# Nanobody replacements against a bacterial tautomerase family protein

The target, a bacterial tautomerase family protein: MPLVRIDIRKHADPLFARKIGEVVYRAMRTTIGVPDKDNFQILNEHDGGHFVYDPSYLDIARTDGLVYLQITLNEGRTLDQKKALYLAIADGLHAELAIRREDVFISLVEVKKENWSFGNGLAQYAN

The starting nanobody, numbered sequentially along its chain: QVQLQESGGGLVQAGGSLRLSCAASRSISSFISMNWYRQPPGMQRELVATILRLGLTLYADSVKGRFTISRDRARNTVYLQMNSLKPEDTGVYYCNAERYEGNPYDVADYWGQGTQVTVSS

Every structure here is modelled, and every verdict on binding is a prediction from the modelled interface, not a measurement.

## CDR1 and CDR2 along the target helices

The first step was L52W/Y100W. Binder Leu52 lay against target Lys19, Glu96 and Leu97, and CDR3's Tyr100 against target Leu97 and Ala98. With this pair, predicted binding weakened sharply. No reliable bound arrangement emerged, perhaps because one or both tryptophans were too bulky. The starting design remained the template, the best so far on which each step was built.

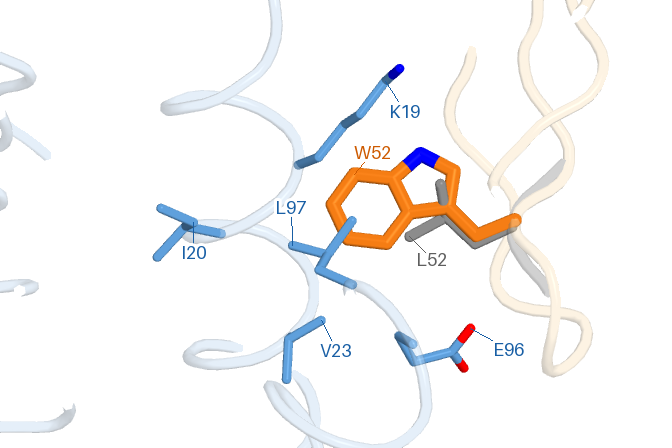
L52W laid onto the earlier pose near target Lys19, Glu96 and Leu97, with the old side chain gray, the new one orange and target residues blue. The close-ups each come from a single predicted structure, whose polar contacts are dashed; the discussion ignores those that don't recur across predictions.

Next came I32M in CDR1, where isoleucine touched target Glu96, Leu97 and Ala98. Predicted binding improved, making this the template. Met32 kept only Ala98, which binder Pro104 now also reached, while binder Arg53 lost its hydrogen bond to the target's His94 backbone. These contacts do not readily explain the gain.

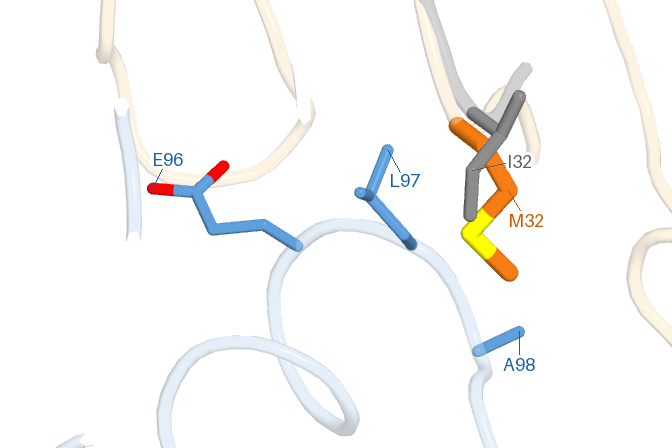
I32M beside target Glu96, Leu97 and Ala98.

G55S/L58V changed CDR2, where Gly55 grazed target Glu96 and Leu58 rested on target Arg18 and Glu22. The model showed steady binding, so the template stayed. Ser55 still only brushed Glu96, while Val58 shifted to target Leu15 and Lys19, and binder Ser33 lost its hydrogen bond to Lys19. Gains and losses may have cancelled.

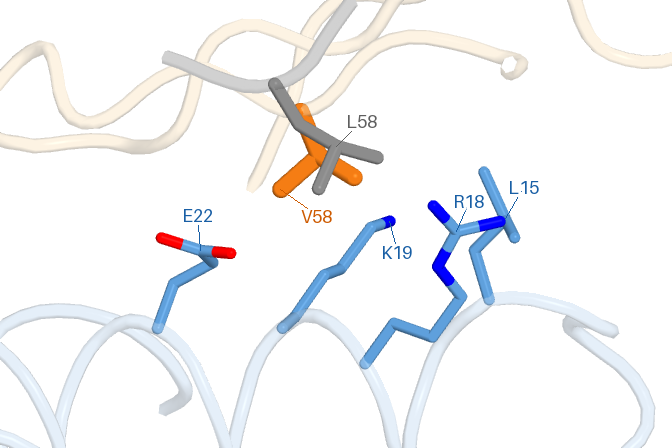
L58V among target Leu15, Arg18, Lys19 and Glu22.

L52M/G102P replaced the leucine against target Lys19, Glu96 and Leu97, and a CDR3 glycine with no lasting contact. The pair presumably made the binder superior to the template, and was kept. Met52 held the same partners, Pro102 stayed clear of the target, and binder Tyr100 gained hydrogen bonds to target Asp13 and Lys19. Either a flexible methionine or a stiffer loop could have helped.

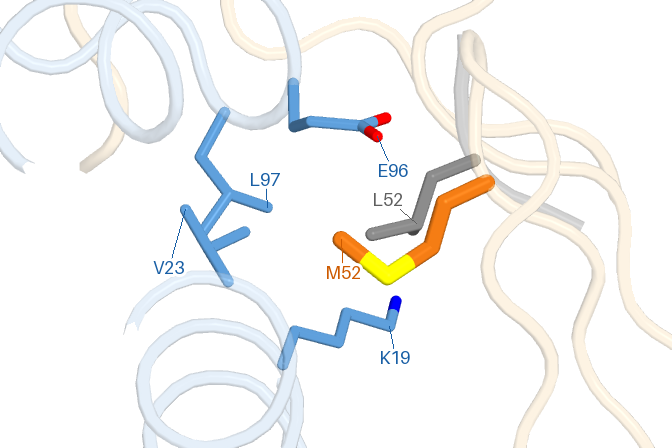
L52M near target Lys19, Val23, Glu96 and Leu97.

L54A shortened a residue that leaned on target Glu96 and hydrogen-bonded to it through the backbone. With L54A, predicted binding improved, and it was carried forward. Ala54 kept those interactions and added target Ala95, while binder Arg53 regained its bond to the His94 backbone. The smaller side chain probably let CDR2 settle against the helix end.

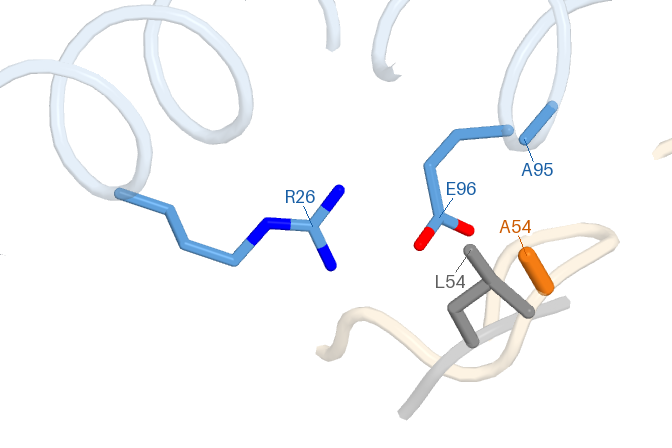
L54A beside target Arg26, Ala95 and Glu96.

## CDR3 and neighbouring CDR1

Y100T removed a ring that now lay against target His11 and Phe16 and hydrogen-bonded to His11. Computed binding held, and the template was unchanged. Thr100 merely skimmed target Ala98, but binder Met32 moved onto Phe16, possibly making up for the missing ring.

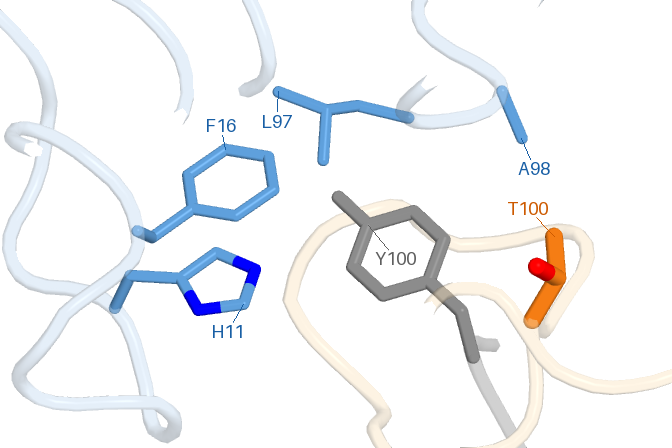
Y100T near target His11, Phe16, Leu97 and Ala98.

S33T added a methyl group to a CDR1 serine that hydrogen-bonded to target Lys19. The model pointed to tighter binding, and Thr33 joined the template. It only brushed target Lys19, Glu96 and Leu97, while binder Pro104 picked up target Phe16, Ala98 and Ile99. The serine's bond was apparently dispensable, and the benefit may have been indirect.

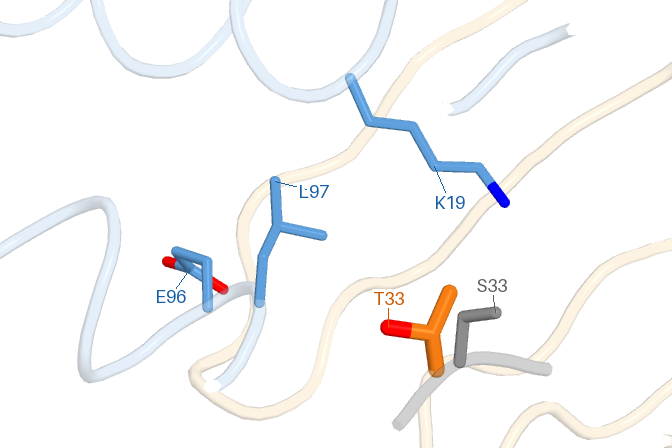
S33T near target Lys19, Glu96 and Leu97.

P102R replaced a proline with no persistent target contact. It left the binder predicted to be on par with the template, and was not kept. Arg102 found no partner either, suggesting that this position faced solvent and did not need proline's rigidity.

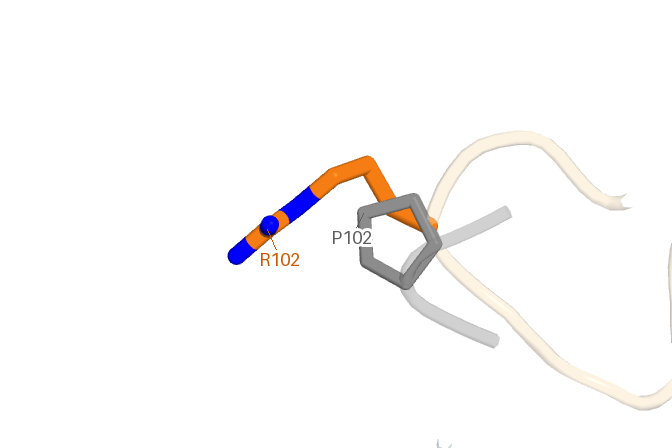
P102R, with no target residue close enough to draw.

Then came E98M/P104G. Binder Glu98 formed a salt bridge with target Lys19 but sat near the like-charged Asp13. Binder Pro104 touched target Phe16, Ala98 and Ile99 and made a backbone hydrogen bond to His11. With both replacements, predicted binding improved, giving a new template.

Met98 rested on Asp13, Gly104 kept only faint contact, and binder Tyr100 gained packing on His11 and Asp13 plus a hydrogen bond to Asp13. Relief of charge repulsion or a more pliable loop may have seated the tyrosine, but the two replacements were not separated.

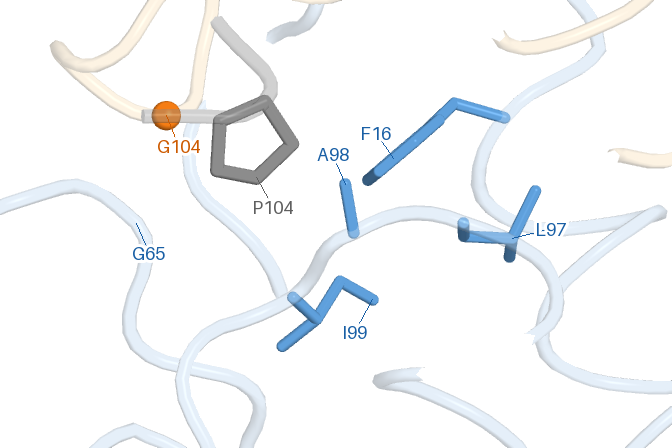
P104G near target Phe16, Gly65, Leu97, Ala98 and Ile99.

M98R/Y100R replaced that methionine on target Asp13, along with the tyrosine, which touched target His11, Asp13, Phe16 and Leu97 and hydrogen-bonded to Asp13 and Lys19. Predicted binding worsened greatly, so the template stood. Arg98 made a salt bridge with Asp13, but Arg100 moved to target Ala98, and binder Tyr105 lost its hold on target His11 and Ala12. The new charge pair probably could not repay those losses.

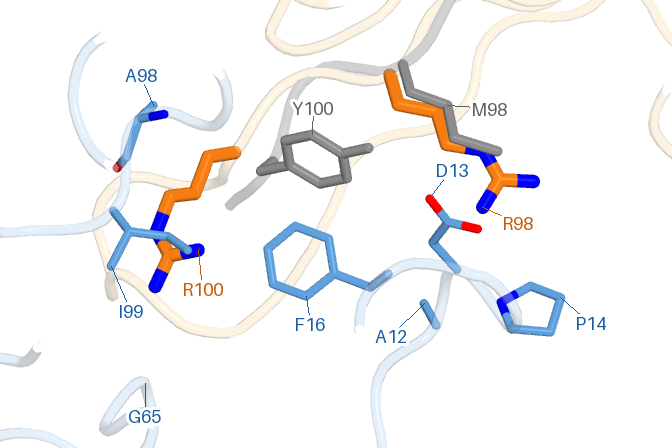
Y100R and M98R near target Ala12, Asp13, Phe16 and Ala98.

## The CDR2 turn and the CDR3 tyrosines

In G55L/L58F, the outgoing glycine had a backbone hydrogen bond to target Glu96, and the leucine lay on target Arg18 and Glu22. The model showed far looser binding, and the pair was dropped. Phe58 added target Lys19, but Leu55 lost contact, and binder Arg53 lost its packing and backbone-to-backbone bond with Glu96. A large residue at 55 may have distorted the turn, though Phe58 could share the blame.

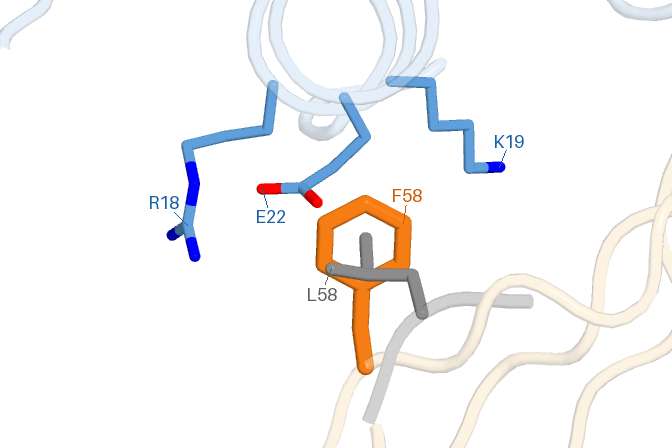
L58F beside target Arg18, Lys19 and Glu22.

R53G/Y100D removed an arginine lying on target Ala95 and Glu96, plus the tyrosine spanning target His11, Asp13, Phe16, Lys19 and Leu97. The result was predicted to be far inferior to the template, which stayed. Gly53 kept backbone bonding to Glu96 but no packing. Asp100 formed a salt bridge with Lys19 yet sat near Asp13, so both repulsion and lost packing plausibly contributed.

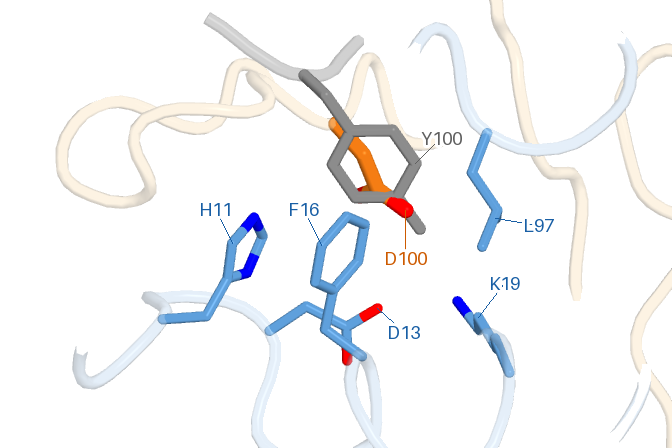
Y100D among target His11, Asp13, Phe16, Lys19 and Leu97.

Y100M changed that tyrosine alone, with its ring against target His11 and Phe16 and its bonds to Asp13 and Lys19. With Y100M, predicted binding weakened, and it was discarded. Met100 touched target Phe16 and Ala98 without hydrogen bonding, and binder Tyr105 again let go of His11 and Ala12. Since threonine had been tolerated earlier, the tyrosine probably mattered more in the remodelled CDR3.

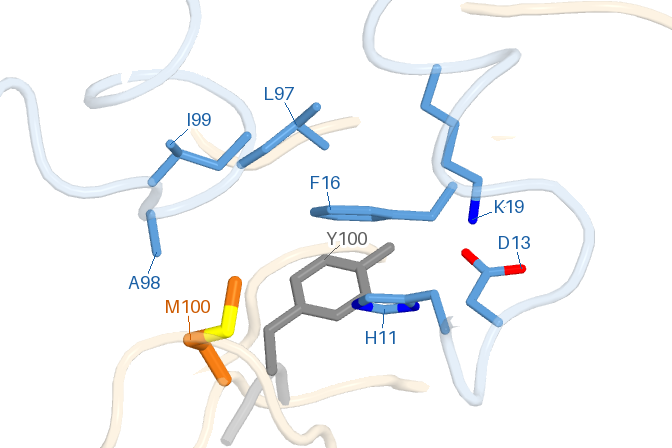
Y100M near target His11, Asp13, Phe16, Lys19 and Ala98.

M52Y/L58Q replaced the methionine against target Lys19, Glu96 and Leu97 and the leucine on target Arg18 and Glu22. Computed binding worsened drastically, leaving the template in place. The model found no dependable complex. As with tryptophan, a ring at 52 may not have fitted, but neither was tested alone.

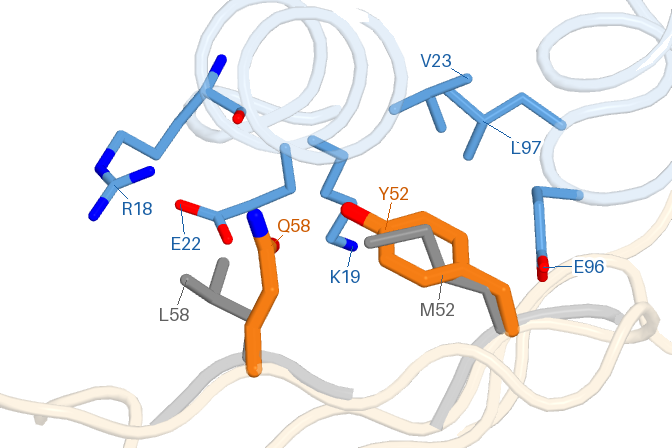
M52Y and L58Q laid onto the earlier pose near target Arg18, Lys19, Glu22, Glu96 and Leu97.

G55H/Y105M changed the glycine bonded to target Glu96 and a tyrosine that touched target Arg9, His11 and Asp64, its backbone bonded to Ala12's. The model showed looser binding, so neither was kept. Met105 retained everything but His11. His55 lost contact, and binder Arg53 loosened from Glu96 just as with Leu55, again hinting at a turn that disliked bulk.

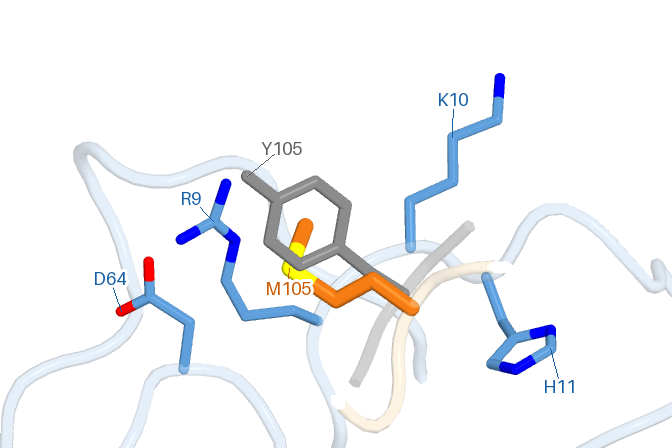
Y105M near target Arg9, Lys10, His11 and Asp64.

## The whole interface

The best design carried I32M/S33T/L52M/L54A/E98M/G102P/P104G. It was predicted to bind far better than the start, with a confidently modelled interface.

Its sequence: QVQLQESGGGLVQAGGSLRLSCAASRSISSFMTMNWYRQPPGMQRELVATIMRAGLTLYADSVKGRFTISRDRARNTVYLQMNSLKPEDTGVYYCNAMRYEPNGYDVADYWGQGTQVTVSS

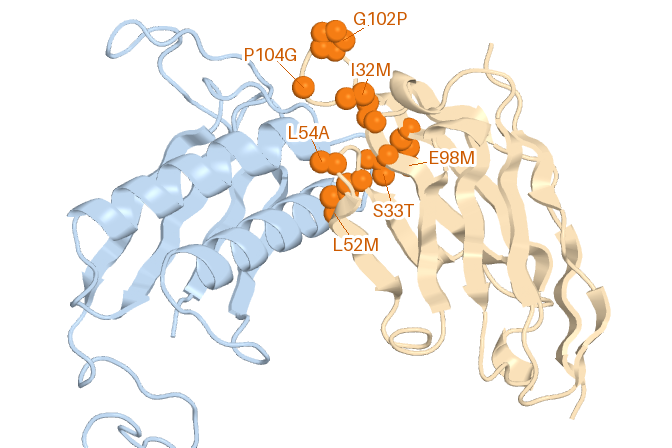
The final complex, with the target pale blue, the binder pale orange and side chains differing from the start as orange spheres.

On the target's helices, the predictions favored a CDR2 whose backbone at 53 to 56 hydrogen-bonded to target Glu96. That went with a slim, nonpolar Met52 against Lys19 and Leu97, small residues at 54 and 55, Leu56 on Glu22, Val23 and Arg26, and an aliphatic residue at 58. In CDR1, they favored Met32 and Thr33.

On the target's Arg9 to Phe16 stretch, they favored Tyr100, offering both a ring for packing and a hydroxyl for hydrogen bonding, with Tyr105 alongside on His11. Neutral Met98 did well together with Gly104, while position 102 was tolerant.

The predictions argued against rings at 52, bulk at 55 and charges at 100, although all of these were tested only in pairs. A salt bridge to target Asp13 or Lys19 did not rescue designs that gave up the surrounding packing.